# Mutational analysis of a minibinder against [ribosomal protein bS18]-alanine N-acetyltransferase

The target is [ribosomal protein bS18]-alanine N-acetyltransferase.

Target sequence: MTMDDVPAVEALERRLFPVDAWPMQMFFDELSQTDTRRYLVAEAAGSVVAYAGLMCIEPIADIQTIAVVPEFEGKGIGSALLTELIEEARRRKAADVLLEVRRDNPRAQELYTRFGFEQIHVRPRYYRDGVDALIMRLQLDLPEGGGTAV

Starting binder sequence: QEESLKEKLIKLFMDYFDKIKDKGEDFDSAAQQFLKKFDKLYREFVKEYRNSKDSGDPDEREKALLQIIEFILASRDLMRELYRMYREMQELR

Here is the predicted structure of the unmutated complex.
């Protein structure tokens, strides 16, 4: 994602997240913090059809956003973006990748489960429309020495 | 040092909001400074998690991870509200 992509991305953001949409300035702020952020777009026929973003401060990474326009769902675009963000988290030496997903979004939950994400927490009524957020974690590095998985 | 992560974030946000009101700084500049201080504070809590991971105590690691999660959730709530307020102010022009 470049600064020139932001108007198109923000237009999609308002369409896809009408209650919780990020304003254009938030995308500009994220892109300016290249030491801790990585943002991607996917294009089809010169149009942005998906975007995603990662924040990583070793050893924790967090998927800030990931979205695919409905017309382009089921084409592996979401999987491709998620794969690249996880590889970026590995390059930045993350031990854990965190994300939030709506309880009412089973499609995204199934995608994350296939990548090895596990639900570790629920934030009740986190979204402005009263939907719960499921907090999911992918462990890239298992506990050292005496720290076995619980 | 005993303050919750959420209380620290709220205090940091309120300090920047007062700076906008009292010193006439534009909202975008104050928001950018706030984001940079969030990153610095986040790095402190991530360092604390890293130290607990090195201890080899699974209970300490879990506790530290839950603090990181609370920070992420609280900061997103505050950031959405901050930019929502800003967007509403722009529309009232």
């Amino acid at each position: 994602m470049t600064m020139d992509d932001v108007p198109a991305v923000e237009a999609l953001e308002r369409r896809l997240f009408p209650v919780d949409a990020w304003p254009m300035q938030m995308f500009f702020d994220e892109l300016s913090q290249t030491d801790t952020r990585r943002y991607l777009v996917a294009e089809a026929a010169g149009s942005v059809v998906a975007y995603a973003g990662l924040m990583c401060i070793e050893p924790i990474a967090d998927i800030q956003t990931i979205a695919v326009v409905p017309e382009f769902e089921g084409k592996g675009i979401g999987s491709a973006l998620l794969t690249e963000l996880i590889e970026e988290a590995r390059r930045r030496k993350a031990a854990d990748v965190l994300l939030e997903v709506r309880r009412d979004n089973p499609r995204a939950q199934e995608l994350y489960t296939r990548f090895g994400f596990e639900q570790i927490h629920v934030r009740p009524r986190y979204y402005r429309d009263g939907v719960d957020a499921l907090i999911m974690r992918l462990q890239l590095d298992l506990p050292e020495g005496g720290g076995t998985a619980v | 040092q005993e303050e919750s992560l959420k209380e620290k974030l709220i205090k940091l946000f309120m300090d920047y909001f007062d700076k906008i009101k009292d010193k006439g700084e534009d909202f975008d500049s104050a928001a950018q400074q706030f984001l940079k201080k969030f990153d610095k504070l986040y790095r402190e809590f991530v360092k604390e998690y890293r130290n607990s991971k090195d201890s080899g105590d699974p209970d300490e690691r879990e506790k530290a991870l839950l603090q990181i999660i609370e920070f992420i959730l609280a900061s997103r709530d505050l950031m959405r509200e901050l930019y929502r307020m800003y967007r509403e102010m722009q529309e009232l022009r």

All structures and binding changes described here are computational predictions, not experimental observations.

## Mutant 1: positions 80 and 87

Were the starting binder to take on arginine 80 to isoleucine and arginine 87 to glutamate, the predicted result would be improved binding. On binder helix 3, Arg80 only grazes the target, whereas Ile80 rests against target Trp22, Met26 and Arg128. Arg87 has no lasting contact, but Glu87 meets target Pro23 and hydrogen-bonds to the Met24 backbone. Binder Arg84 also gains hydrogen bonds to the target backbone at Val19 and Ala21. Nonpolar packing and backbone bonding may both contribute, and this mutant becomes the current lead.

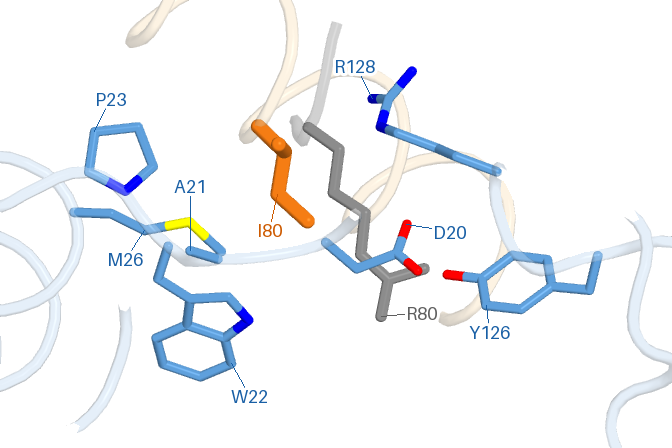
Arginine 80 to isoleucine near target Trp22, Met26 and Arg128, with the old side chain in gray, the new one in orange and target residues in blue. Here and below, any dashes link polar atoms that lie close in one sampled model; the text follows the consensus of the predictions, so the two can differ.

## Mutant 2: positions 61 and 65

Arginine 61 to glutamate with leucine 65 to phenylalanine leaves predicted binding about as it is. Neither residue at binder position 61 engages the target steadily. Phe65 keeps the leucine's contacts with target Leu98 and Arg137 and extends to Ile60, Asp96 and Ile120, while binder Tyr49 loses its hydrogen bond to Asp96. The gain and loss may offset each other. Neither mutation is kept.

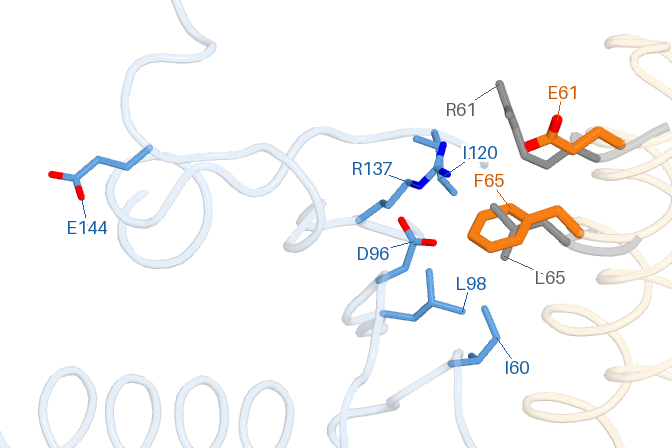
Leucine 65 to phenylalanine and arginine 61 to glutamate, with target Ile60, Asp96, Leu98, Ile120 and Arg137.

## Mutant 3: positions 61 and 76

The binder receives arginine 61 to leucine and arginine 76 to phenylalanine, and the computed outcome is a decline in binding. Position 61 again stays clear of the target. Binder Arg76, on helix 3, forms salt bridges with target Asp62 and Glu100 and a hydrogen bond to Gln64. Phe76 lies against target Met26 and Gln64 but cannot make those bonds. Leaving the acidic pair without its positive partner is the likely cost. The current lead stands.

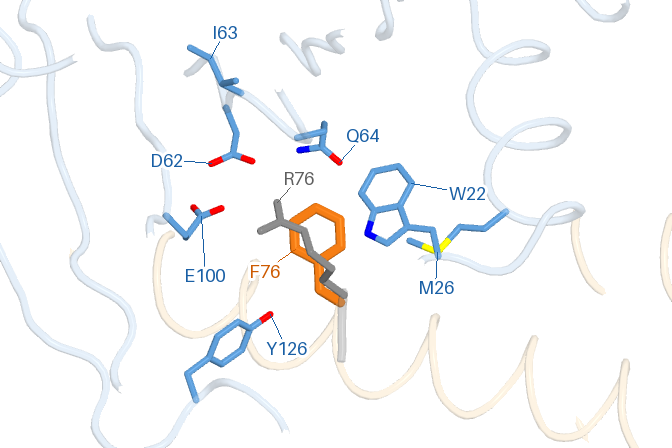
Arginine 76 to phenylalanine, with target Met26, Asp62, Gln64 and Glu100.

## Mutant 4: positions 35 and 44

Swap in leucine 35 to arginine and glutamate 44 to arginine, and the design is expected to bind more strongly. On binder helix 2, Leu35 only brushes target Asp29 and Gln33. Arg35 lies along both and forms a salt bridge with Asp29, a better chemical match for this polar patch. Position 44 has no stable contact before or after, so Arg35 is the more plausible contributor, although it is not tested alone. Both mutations enter the current lead.

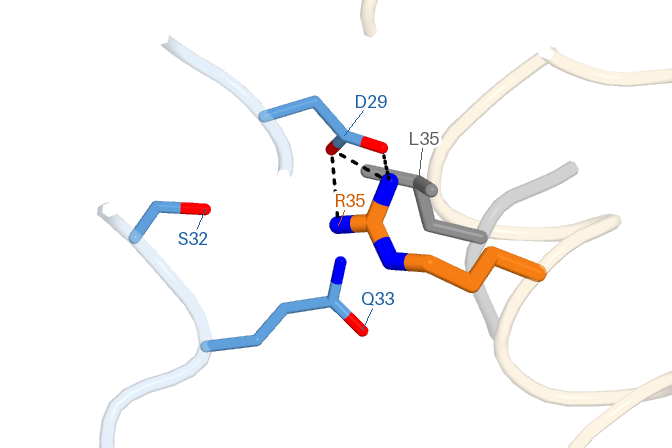
Leucine 35 to arginine, with target Asp29, Ser32 and Gln33.

## Mutant 5: positions 65 and 76

Combining leucine 65 to serine with arginine 76 to histidine gives a predicted drop in affinity relative to the current lead. The small Ser65 still touches target Leu98 but no longer reaches Arg137. His76 keeps the hydrogen bond to target Gln64 and sits against Trp22 and Met26, yet the salt bridges to Asp62 and Glu100 disappear. Histidine is shorter than arginine and mostly uncharged, so it probably suits this acidic site poorly. The mutant is set aside.

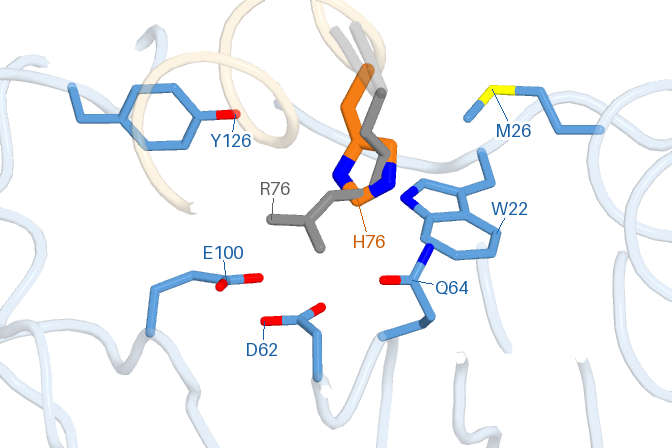
Arginine 76 to histidine, with target Trp22, Met26, Asp62, Gln64 and Glu100.

## Mutant 6: positions 65, 72 and 74

Leucine 65 to phenylalanine, isoleucine 72 to leucine and alanine 74 to aspartate leave the binder's modelled hold on the target tighter. All lie on binder helix 3. Phe65 again spreads across target Ile60, Asp96, Leu98, Ile120 and Arg137. Leu72 keeps the contact with target Met55 and exchanges charged Asp62 for nonpolar Ile60. Asp74 forms a salt bridge with target Arg123, where alanine makes no lasting contact.

Because Phe65 brings no net gain in mutant 2, Leu72 or Asp74 may matter more, though the backgrounds differ. All three are carried into the current lead.

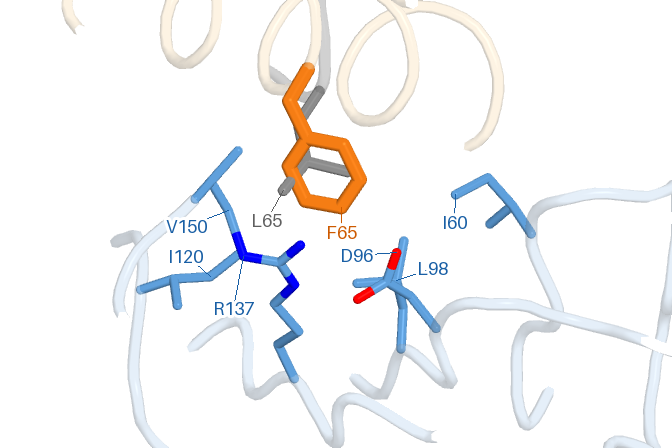
Leucine 65 to phenylalanine, with target Ile60, Asp96, Leu98, Ile120 and Arg137.

## Mutant 7: positions 27 and 70

Were the binder to adopt phenylalanine 27 to leucine and glutamate 70 to lysine, the prediction would be a loss of affinity. Binder Glu70, on helix 3, hydrogen-bonds to target His121 and forms a salt bridge with Arg123. Lys70 makes neither bond and carries the same charge as Arg123. On helix 2, Leu27 hardly reaches target Gln25, which Phe27 leans against. Either change could be responsible, and neither is retained.

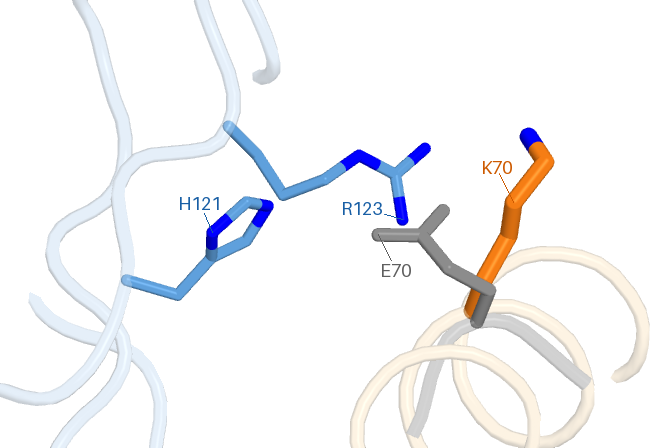
Glutamate 70 to lysine, with target His121 and Arg123.

## Mutant 8: positions 70 and 84

Glutamate 70 to leucine with arginine 84 to histidine weakens predicted binding. Leu70 stays against target Arg123 but, being nonpolar, gives up the salt bridge and the hydrogen bond to His121. His84, on binder helix 3, retains target Pro23 while losing the Ala21 backbone bond and the contact with Arg128. Removing the like-charge pairing of Arg84 with target Arg128 apparently does not make up for these losses. The current lead is unchanged.

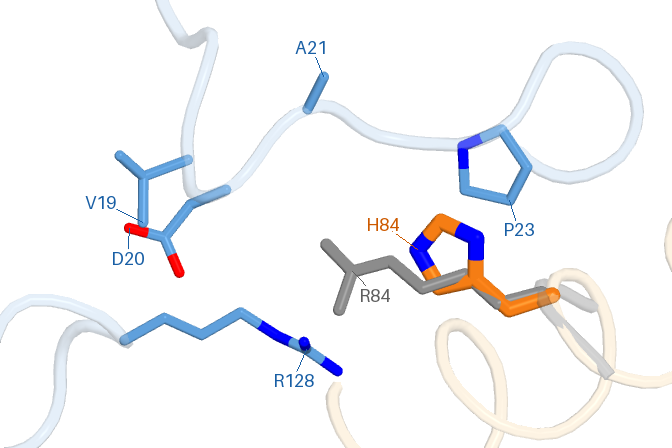
Arginine 84 to histidine, with target Ala21, Pro23 and Arg128.

## Mutant 9: positions 76 and 79

The binder receives arginine 76 to asparagine and methionine 79 to lysine, and the computed outcome is a steep decline in binding. Short, neutral Asn76 loses the salt bridges to target Asp62 and Glu100, along with the hydrogen bonds that Arg76 now makes to Gln64 and Tyr126. Nearby, binder Lys79 preserves the contact with target Met26 and pairs with Glu30, but sits close to the similarly charged Arg37. The new salt bridge seems a poor substitute for the Arg76 network, and both mutations are dropped.

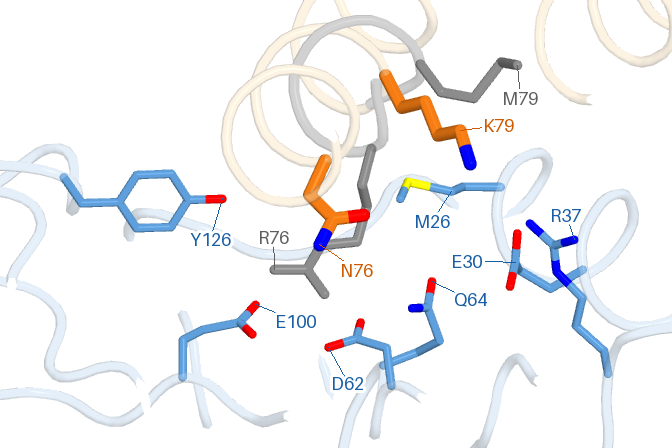
Arginine 76 to asparagine and methionine 79 to lysine, with target Met26, Glu30, Arg37, Asp62 and Glu100.

## Mutant 10: positions 80 and 84

Swap in isoleucine 80 to tyrosine and arginine 84 to asparagine, and the design is expected to bind far more weakly. Tyr80 keeps target Trp22 and Met26, adds Asp20 and Pro23, and hydrogen-bonds to Arg128. Asn84 still meets target Pro23 but loses Arg128 and the Ala21 backbone bond, and binder Asp77 loses its hydrogen bond to target Tyr126. The bulky ring may disturb the local fit, but the contacts do not clearly explain so large a decline. The current lead remains.

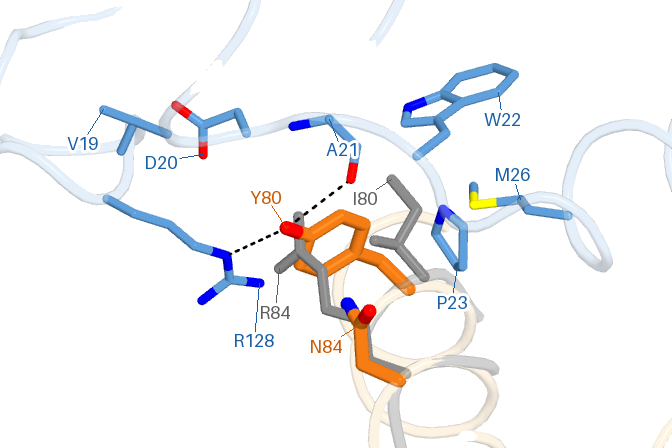
Isoleucine 80 to tyrosine and arginine 84 to asparagine, with target Asp20, Ala21, Trp22, Pro23, Met26 and Arg128.

## Mutant 11: positions 31 and 76

With alanine 31 to valine and arginine 76 to methionine, the mutant is predicted to bind much less tightly than the current lead. Val31, on binder helix 2, adds only a glancing contact with target Asp29. Met76 is long and flexible but uncharged, and merely skims target Asp62, Gln64 and Tyr126. This suggests that length without charge or hydrogen-bond donors is insufficient at this site. Neither mutation goes forward.

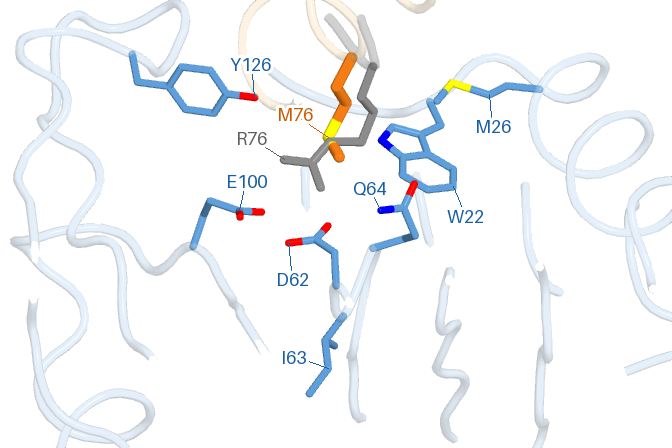
Arginine 76 to methionine, with target Asp62, Gln64, Glu100 and Tyr126.

## Mutant 12: positions 42, 76 and 84

Tyrosine 42 to histidine, arginine 76 to lysine and arginine 84 to histidine leave the modelled grip on the target looser. Lys76 preserves the salt bridges to target Asp62 and Glu100 but not the hydrogen bonds to Gln64 and Tyr126. On binder helix 2, His42 touches target Met55 and Ile57 but lacks the tyrosine's bond to the Ile57 backbone. His84 here keeps the Ala21 backbone bond while losing target Arg128. Charge alone may not replace arginine's branched, hydrogen-bonding tip at position 76, although the other mutations could also account for the decline. The current lead is kept.

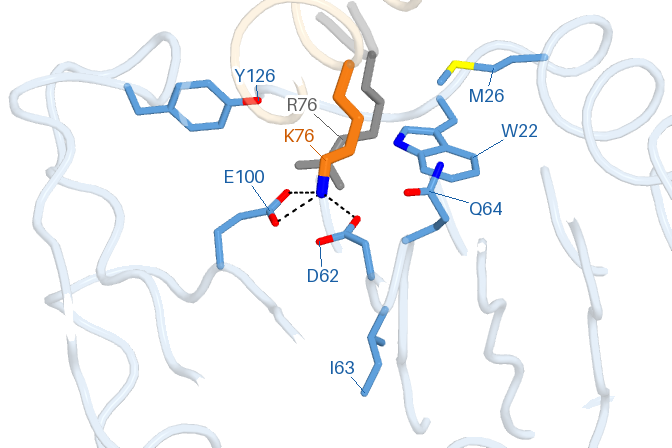
Arginine 76 to lysine, with target Asp62, Gln64, Glu100 and Tyr126.

## Mutant 13: positions 27, 76 and 81

Were the binder to take on phenylalanine 27 to methionine, arginine 76 to histidine and glutamate 81 to aspartate, the predicted result would be a large loss of affinity. Met27 loses target Gln25. His76 lies against target Trp22 and hydrogen-bonds to it, giving up the whole Arg76 network. Asp81, on binder helix 3, maintains the glutamate's salt bridge with target Arg128, so positions 76 and 27 are the likelier causes. The mutant is discarded.

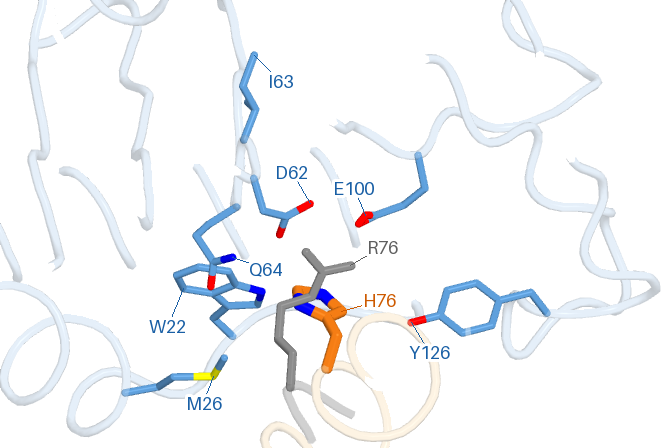
Arginine 76 to histidine, with target Trp22, Asp62, Gln64, Glu100 and Tyr126.

## Mutant 14: positions 69, 76 and 87

Isoleucine 69 to leucine, arginine 76 to histidine and glutamate 87 to leucine sharply weaken predicted binding. On binder helix 3, Leu69 keeps target Ile135 but trades Leu98 for His121. His76 retains only the hydrogen bond to target Gln64. Leu87 has no lasting contact, whereas Glu87 touches target Pro23 and bonds to the backbone of Met24 and Gln25. Losing polar anchors at separate points along the helix probably compounds the cost. None of these mutations is adopted.

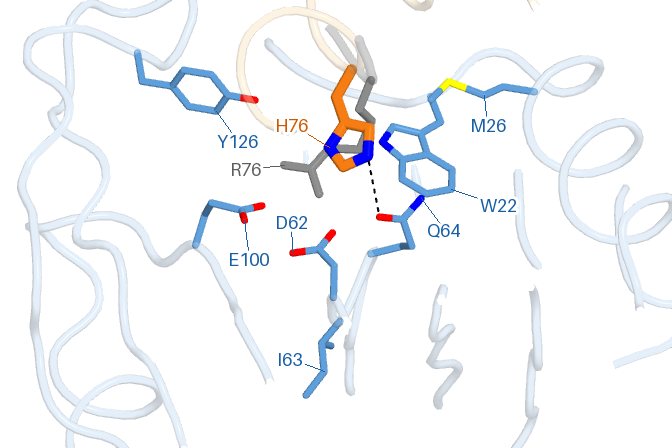
Arginine 76 to histidine, with target Asp62, Gln64, Glu100 and Tyr126.

## Mutant 15: positions 27 and 66

The binder receives phenylalanine 27 to serine and leucine 66 to phenylalanine, and the computed outcome is weaker binding. Phe66, on binder helix 3, keeps target His121 and adds Ile120. Ser27 no longer reaches target Gln25, and binder Glu87 loses its contacts with Pro23 and the Met24 backbone. The losses around this part of the target may outweigh the added packing. The current lead stays in place.

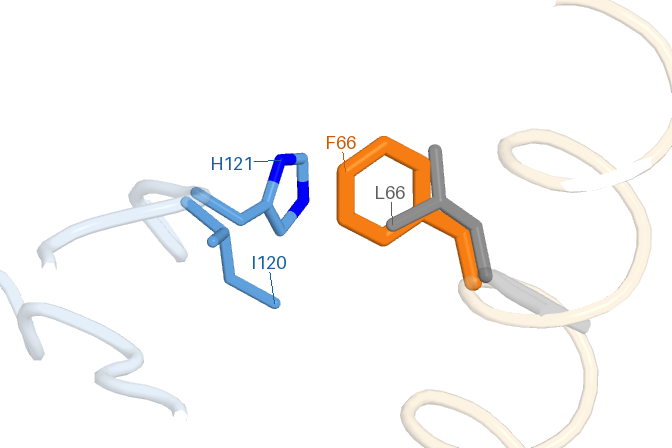
Leucine 66 to phenylalanine, with target Ile120 and His121.

## Final design

The best design is mutant 6, which carries Arg35, Arg44, Phe65, Leu72, Asp74, Ile80 and Glu87. It is predicted to bind far better than the starting design, and its interface is modelled with confidence.

Final binder sequence: QEESLKEKLIKLFMDYFDKIKDKGEDFDSAAQQFRKKFDKLYRRFVKEYRNSKDSGDPDEREKAFLQIIEFLLDSRDLMIELYRMYEEMQELR

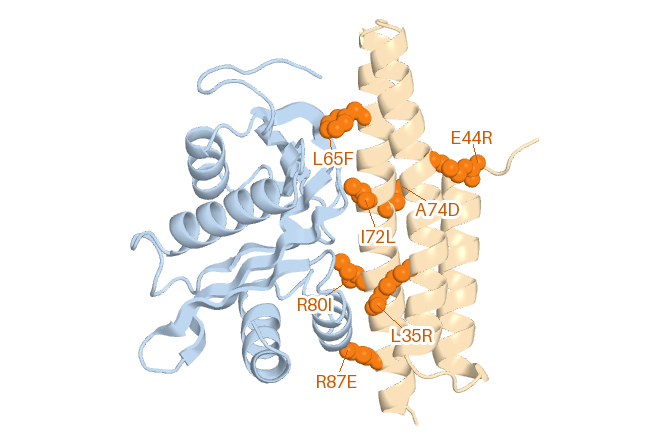
The final complex, with the target in pale blue, the binder in pale orange and side chains that differ from the start as orange spheres.

## What the predictions favor

Binder helix 3 carries most of the interface. The predictions most consistently favor arginine at position 76, where it pairs with target Asp62 and Glu100 and hydrogen-bonds to Gln64 and Tyr126. Every mutant replacing it has lower predicted affinity, though each also carries other mutations.

Acidic binder residues suit the target's arginines, with Glu70 and Asp74 facing Arg123 and Glu81 facing Arg128. Binder Arg84 and Glu87 supply hydrogen bonds to the target backbone between Ala21 and Gln25. Nonpolar side chains are favored at binder positions 65, 69 and 72, over target Met55, Ile60, Leu98, Ile120 and Ile135, and a compact isoleucine at 80 fits against Trp22 and Met26.

On binder helix 2, the predictions favor arginine at 35 beside target Asp29, tyrosine at 42 for the Ile57 backbone, and phenylalanine at 27 against Gln25.

They argue against neutralizing or reversing the charge at binder position 70, shortening Arg84, or giving up Arg76's polar bonds for packing. Extra contacts from a larger ring, as at binder positions 66 and 80, bring no predicted gain in mutants that lose hydrogen bonds elsewhere.